# Nanobody substitutions against fluorescence recovery protein

The target was fluorescence recovery protein: MVESALITWSDDEQAIAEEAFSCAYARAVQTVISTVRREADSINNAQSLWRLHDYLSTQRHVMEGRFDFRLEGILFVFASLVKENLLDLQELDGLDADKLAKIKAMSRF

The starting nanobody, numbered sequentially along its chain, was: QVQLVESGGGLVQPGGSLRLSCAASGSTGRVAISGWYRQAPGKQRELVAHISRRGTTEYADSVKGRFTISRDNAKNTVYLQMNSLKPEDTAVYYCNEYLLVRLSSGSLTVEFSESWGQGTQVTVSS

Structure prediction before any mutation:
């Protein structure tokens, strides 16, 4: 699996990673907003109301756990973002080939 | 604390064009993403367009192909070129930013600026 403690990052690679992280964050937020707006239009009983609450609570925890940028472990974060279509692998172009290969391999699990 | 000043709005006929500007002043953080938002009377504020530091853009479906967001990093200014304007584009337009913030733990997080400016009115009269 990923051995992030021994991976080195150039200044250019860090800038690429920070931009990809930020873009994915903004996409995730917009996805949650659009889902909340759509689901709010459909509320017609207590069960659907509490379903929306549960969705938002879950999304907050997911986002807080996923969007904590440390270079250690960031390859796992990018792999999860690629898997969930919040990031295209091409947005990481400029990372060295070893990092890209690890992200691509991990995104398939 | 950042202050964002929007300008360039006005009254225009359908099919016309306007170019909005967003100038940032005061204490600025490290900007990760700049965006334009709009709010029509009686409606919620909605995203119009985003642009990242490296120029990646994203648009609301309702404006794709008609609006273009751009940034002049030397002037710390973000623009929205609005073409083929329609009456439904009538709104107050605001800019805002996501900031990249380093925490005391050493990690980075992204924070949306909660400081809105006055906005700039765009009116497309039929």
């Amino acid at each position: 699996m990923v051995e992030s403690a021994l991976i080195t990052w150039s200044d250019d690679e860090q800038a690429i990673a920070e931009e990809a992280f930020s873009c994915a964050y903004a996409r995730a937020v917009q996805t949650v907003i659009s889902t909340v707006r759509r689901e709010a239009d459909s509320i017609n009983n207590a069960q659907s109301l509490w379903r929306l609450h549960d969705y938002l609570s879950t999304q907050r925890h997911v986002m807080e756990g996923r969007f904590d940028f440390r270079l250690e472990g960031i390859l796992f974060v990018f792999a999860s973002l690629v898997k969930e279509n919040l990031l295209d692998l091409q947005e990481l172009d400029g990372l060295d080939a070893d990092k890209l290969a690890k992200i691509k391999a991990m995104s398939r699990f | 604390q950042v202050q964002l000043v929007e300008s360039g709005g006005g009254l225009v006929q359908p099919g016309g064009s306007l170019r909005l500007s967003c100038a940032a002043s005061g204490s600025t953080g490290r900007v990760a993403i700049s965006g334009w938002y709009r709010q029509a009377p009686g409606k919620q504020r909605e995203l119009v367009a985003h642009i990242s530091r490296r120029g990646t853009t994203e648009y609301a479906d309702s404006v794709k192909g008609r609006f273009t967001i751009s940034r002049d990093n030397a002037k710390n200014t973000v623009y929205l070129q609005m073409n083929s304007l329609k009456p439904e584009d009538t709104a107050v337009y605001y800019c805002n930013e996501y900031l990249l913030v380093r925490l005391s733990s050493g990690s980075l997080t992204v924070e949306f600026s909660e400081s809105w400016g006055q906005g700039t009115q765009v009116t497309v009269s039929s």

All structures and binding changes here are computed predictions, not measurements.

## Candidate 1

With R54->F and S107->M, the binder's predicted affinity sank far below the starting design's. R54 had lain against target E19, with a backbone hydrogen bond, and S107 had hydrogen-bonded to target D68. Hydrophobic replacements may suit these acidic neighbors poorly, but no reliable pose emerged.

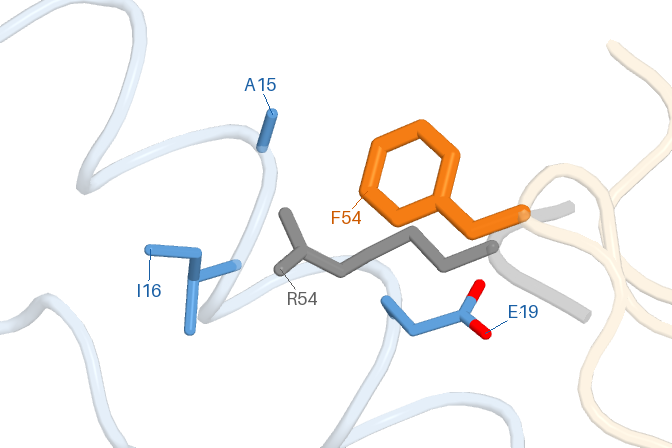
R54->F near target I16 and E19, with the old side chain gray, the new one orange and target residues blue. Throughout, dashed lines are the polar contacts of just the one model drawn; the text counts only contacts that most of the models share.

## Candidate 2

R54->Y, Y98->T and T109->A sent predicted binding sharply down, again without a dependable model. Threonine could hardly replace the Y98 ring against target Y25 and A26, though the R54 change was equally suspect.

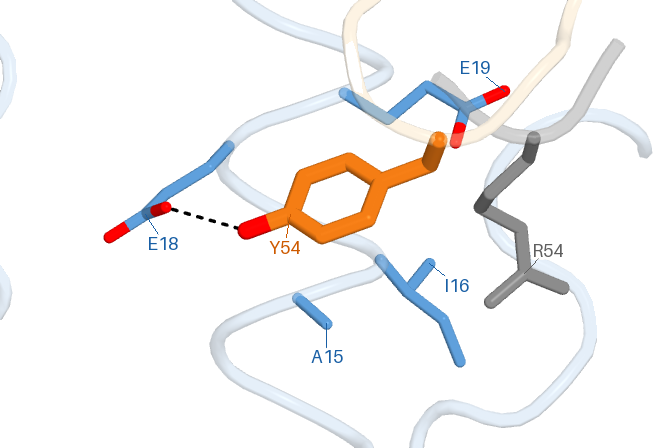
R54->Y near target I16, E18 and E19.

## Candidate 3

Checked in silico, R30->P with L108->A looked like a major downgrade. The pose was uncertain, but proline could not keep R30's salt bridge to target E18, and alanine lacked the bulk L108 had set against target E18 and F69.

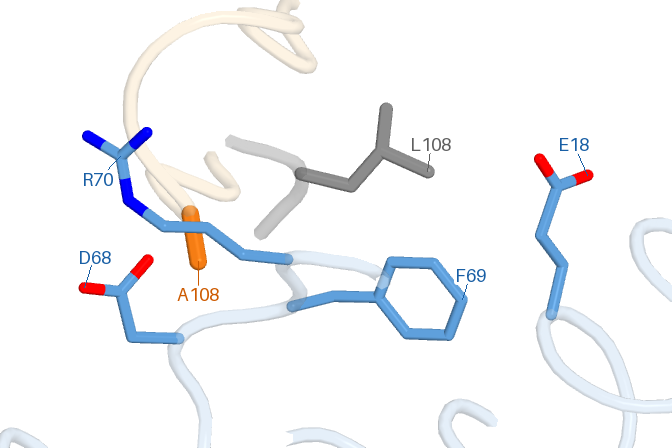
L108->A, overlaid on the earlier pose, near target E18 and F69.

## Candidate 4

With E58->D and S105->D, the binder was predicted to outperform the starting design. D58 kept the salt bridge to target R27, while D105 made no steady contact where serine had grazed target R70. Hydrogen bonds from S107 to target D68 and L108 to target F69 disappeared, so the contacts did not explain the gain. Both substitutions were carried forward.

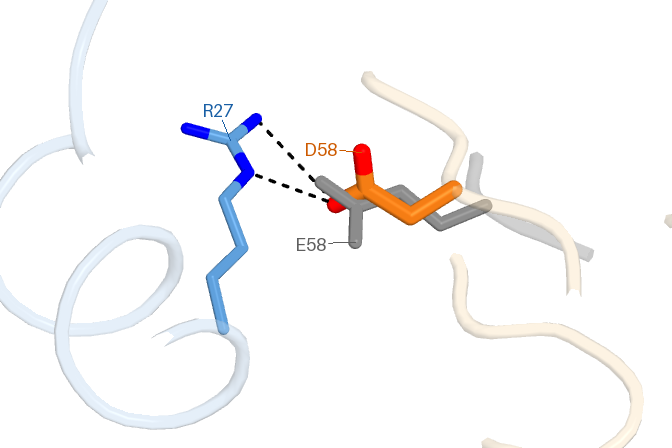
E58->D beside target R27.

## Candidate 5

S52->N and T56->R were expected to weaken binding greatly relative to the best design so far. S52 had hydrogen-bonded to target E19, and T56 had rested on target C23. Larger side chains may have crowded this stretch of helix, though the complex could not be placed reliably.

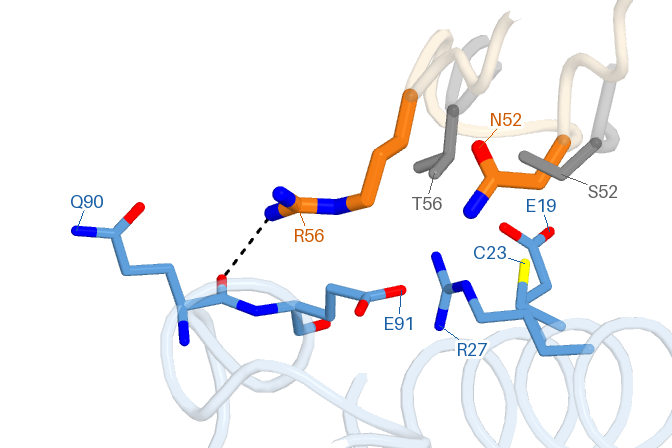
T56->R and S52->N near target E19, C23 and E91.

## Candidate 6

With T56->I and R102->P, predicted affinity stayed about level, and neither was kept. Isoleucine extended the packing from target C23 to E91, and binder R54 gained a salt bridge to target E19. Proline gave up R102's bridge to target E18, perhaps cancelling those gains.

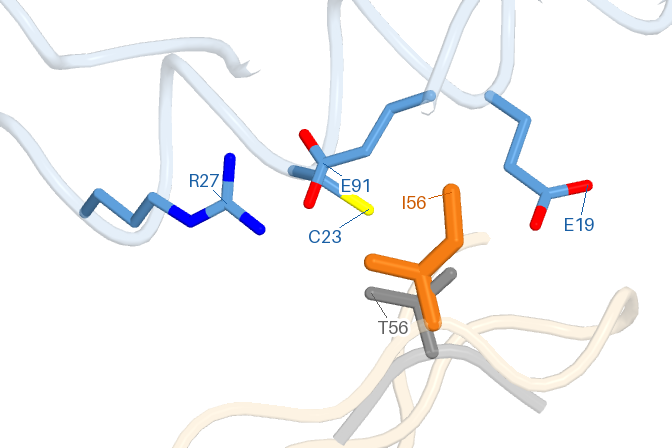
T56->I near target C23 and E91.

## Candidate 7

A32->Q and R54->Y brought modelled binding far down, with no trustworthy pose. A32 had only brushed target S22. Every aromatic tried at binder position 54 accompanied a collapse, suggesting that arginine suited target E19, although it was never replaced alone.

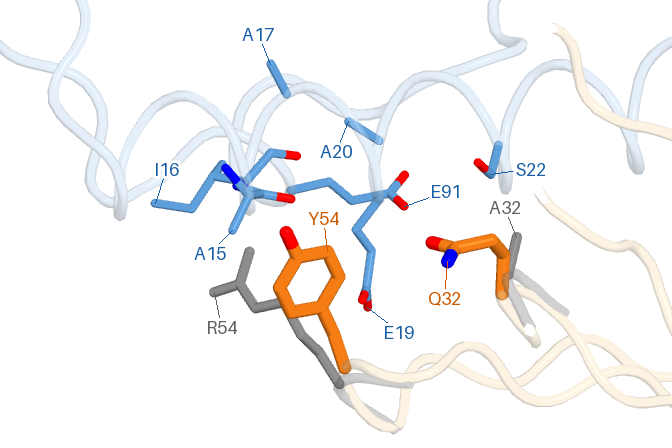
R54->Y and A32->Q, overlaid on the earlier pose, near target E19 and S22.

## Candidate 8

L108->N with V110->G looked like a severe downgrade in the calculation. L108 had covered target F69, and V110 had nestled against target F21, S22 and Y25. Stripping hydrophobic bulk from this aromatic patch plausibly explained why no convincing complex formed.

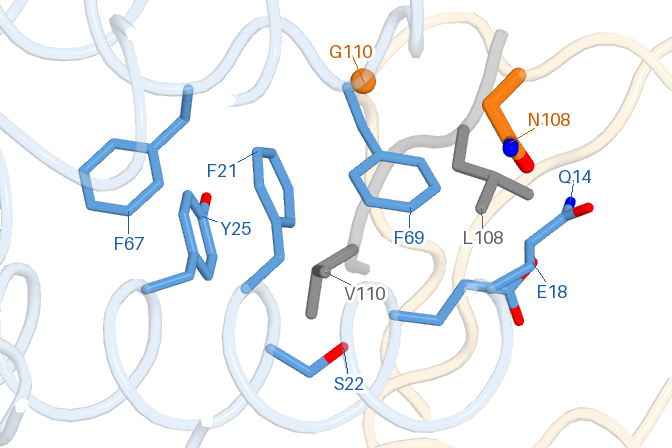
L108->N and V110->G near target F21, Y25 and F69.

## Candidate 9

R53->I, T56->I and L103->R were predicted only to match the best design so far, which stayed in place. I56 again reached target E91, but position 53 remained marginal and 103 had no steady partner. Added contacts, including binder R54 against target I16, brought no clear benefit.

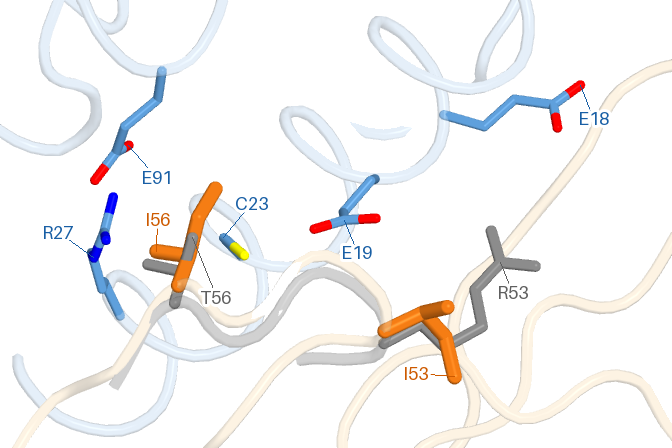
T56->I and R53->I near target E19, C23 and E91.

## Candidate 10

R30->Y and T56->I were expected to weaken binding. I56 packed against target C23 and E91, as it had in the level candidates, so the likelier cause was tyrosine, which merely grazed target E18 where arginine had formed a salt bridge.

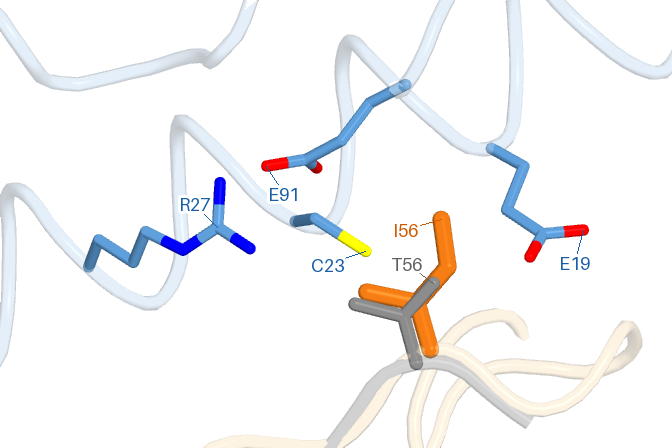
T56->I beside target C23 and E91.

## Candidate 11

With S52->A and T56->N, predicted affinity fell. Alanine still touched target E19 but had no hydroxyl to hydrogen-bond with it, and binder D58 lost its packing against target R27. A new hydrogen bond from N56 to target E91 apparently did not compensate.

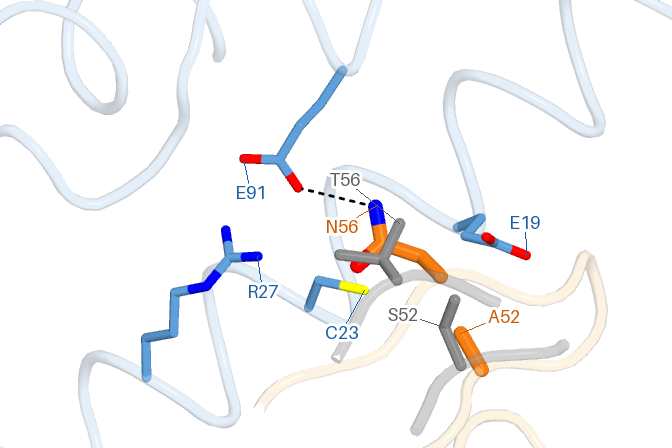
T56->N and S52->A near target E19 and E91.

## Candidate 12

T56->I, L103->R and E114->D moved predicted binding up, and all were carried forward. I56 spanned target C23 and E91, while R103 and D114 had no steady partners. Binder S107 gained packing on target R70, and L100 left target E18. Candidate 9 shared I56 and R103 without improving, so these contacts did not fully explain the result.

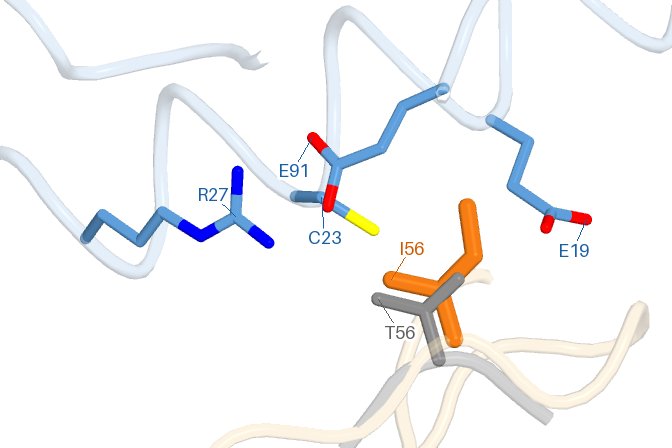
T56->I with target E19, C23, R27 and E91.

## Candidate 13

In silico, I56->Y, D105->E and V110->L looked like a downgrade. Tyrosine lost target C23, and leucine lost target F21. D105 had by now formed a salt bridge with target R70, which the longer glutamate failed to keep. Each larger or longer side chain seemed to fit less well.

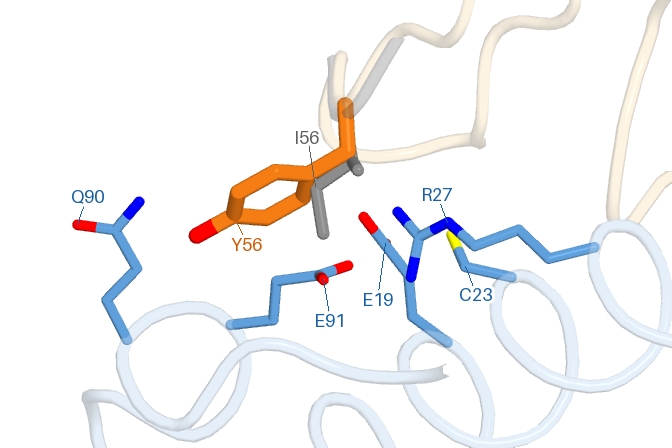
I56->Y near target C23 and E91.

## Candidate 14

Given S52->T, L108->I and V110->T, the best design so far was predicted to remain much the better binder. T52 and I108 kept their predecessors' contacts, but T110 traded packing on target F21 for a hydrogen bond to S22. A hydroxyl may have suited that aromatic patch poorly. Binder I56 and D58 also lost packing on target C23 and R27, respectively.

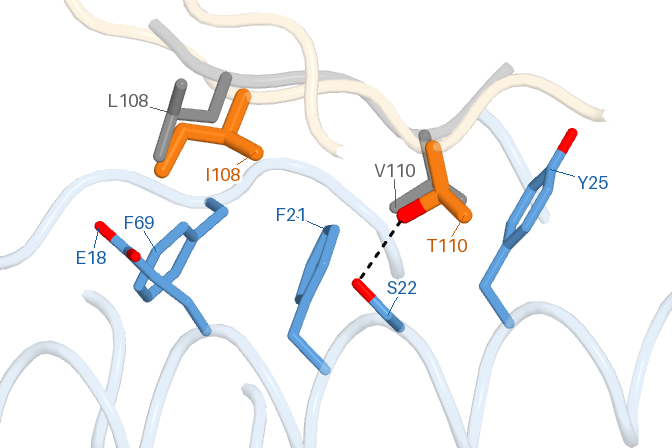
L108->I and V110->T near target F21, S22 and F69.

## Candidate 15

R53->K, S107->R and V110->I were expected to leave binding about unchanged, and were not kept. K53 stayed marginal, and isoleucine preserved valine's contacts, including target F21. R107 gained a salt bridge to target D68 but approached the positive R70, which perhaps offset it.

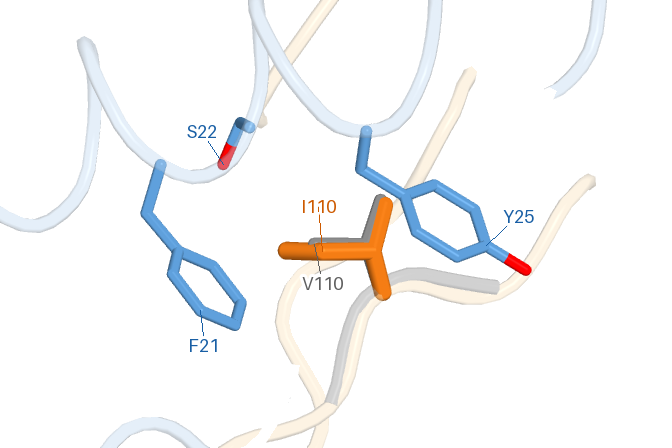
V110->I against target F21, S22 and Y25.

## Candidate 16

With S107->G and T109->M, predicted affinity rose, and both were carried forward. Glycine gave up serine's packing on target R70, and the previously uninvolved position 109 just grazed target F67. New backbone hydrogen bonds joined binder R53 to target E19 and D105 to target R70, so the gain may have come from CDR3 settling differently.

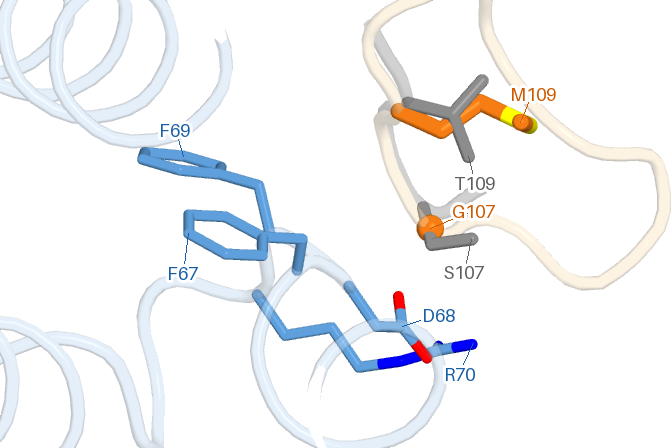
S107->G and T109->M near target F67, D68 and R70.

## Candidate 17

I56->Q and G106->I drove predicted binding steeply down, leaving no credible pose. Glutamine replaced the hydrophobic contact with target C23 and E91, while isoleucine may have restricted the loop where glycine had skirted target R70.

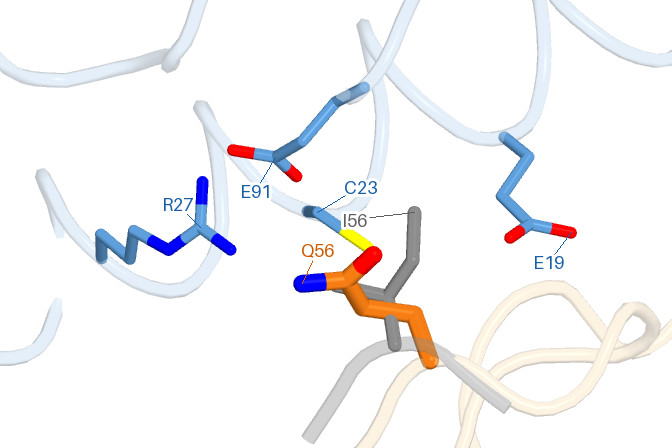
I56->Q near target C23 and E91.

## Candidate 18

Computationally, R30->Y with G107->A looked like a step backward. Alanine brushed target D68, F69 and R70 as glycine had, but Y30 lost target E18, and binder R53's backbone hydrogen bond to target E19 vanished. As in candidate 10, the missing R30 salt bridge seemed the likelier cause.

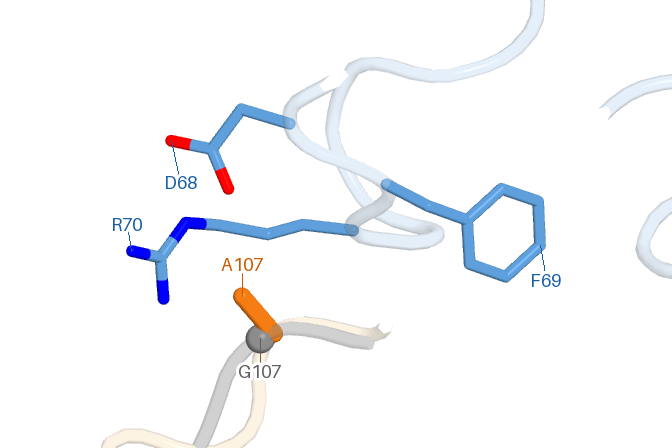
G107->A near target D68, F69 and R70.

## Candidate 19

With D58->N and L100->Y, the binder was predicted to fall behind the best design so far. Neutral asparagine lost the salt bridge to target R27. Tyrosine pressed against target E18 more than leucine had, and binder R102 replaced R30 as that glutamate's partner. D105 also lost its backbone hydrogen bond to target R70, so several losses may have contributed.

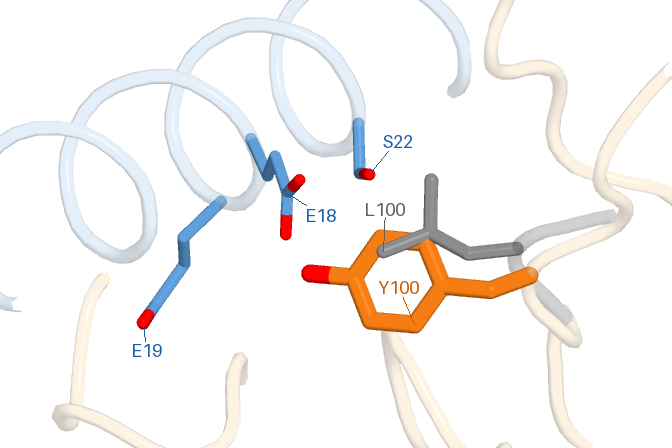
L100->Y near target E18, E19 and S22.

## The final design and what the target wants

Candidate 16 was the best overall, predicted to bind far better than the start, with a confidently modelled interface. It carried T56->I, E58->D, L103->R, S105->D, S107->G, T109->M and E114->D.

Its sequence was: QVQLVESGGGLVQPGGSLRLSCAASGSTGRVAISGWYRQAPGKQRELVAHISRRGITDYADSVKGRFTISRDNAKNTVYLQMNSLKPEDTAVYYCNEYLLVRRSDGGLMVEFSDSWGQGTQVTVSS

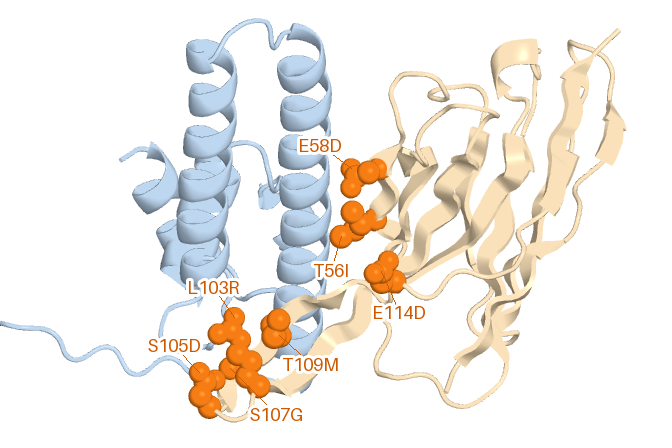
The final complex, with the target pale blue, the binder pale orange and side chains differing from the start as orange spheres.

Substitutions always came in groups, so individual preferences remained inferences. The predictions favored complementary charges: binder R30 and R54 against target E18 and E19, and D58 and D105 against target R27 and R70. In the final model, binder R103 also paired with target D68.

They also favored a small hydroxyl at binder position 52 for target E19, isoleucine at 56 against target C23 and E91, and a compact residue, glycine, at 107. The target's aromatic patch was best served by binder Y98 against Y25, L108 against F69, and valine or isoleucine at 110 against F21. Binder I33 on target S22 and C23, L47 on target Q30, and Q44 and R45 on target R37 also supported the interface but were never varied.

The predictions argued against aromatics at binder positions 30 and 54, neutralizing 58, replacing S52, and putting tiny or polar residues at 108 or 110.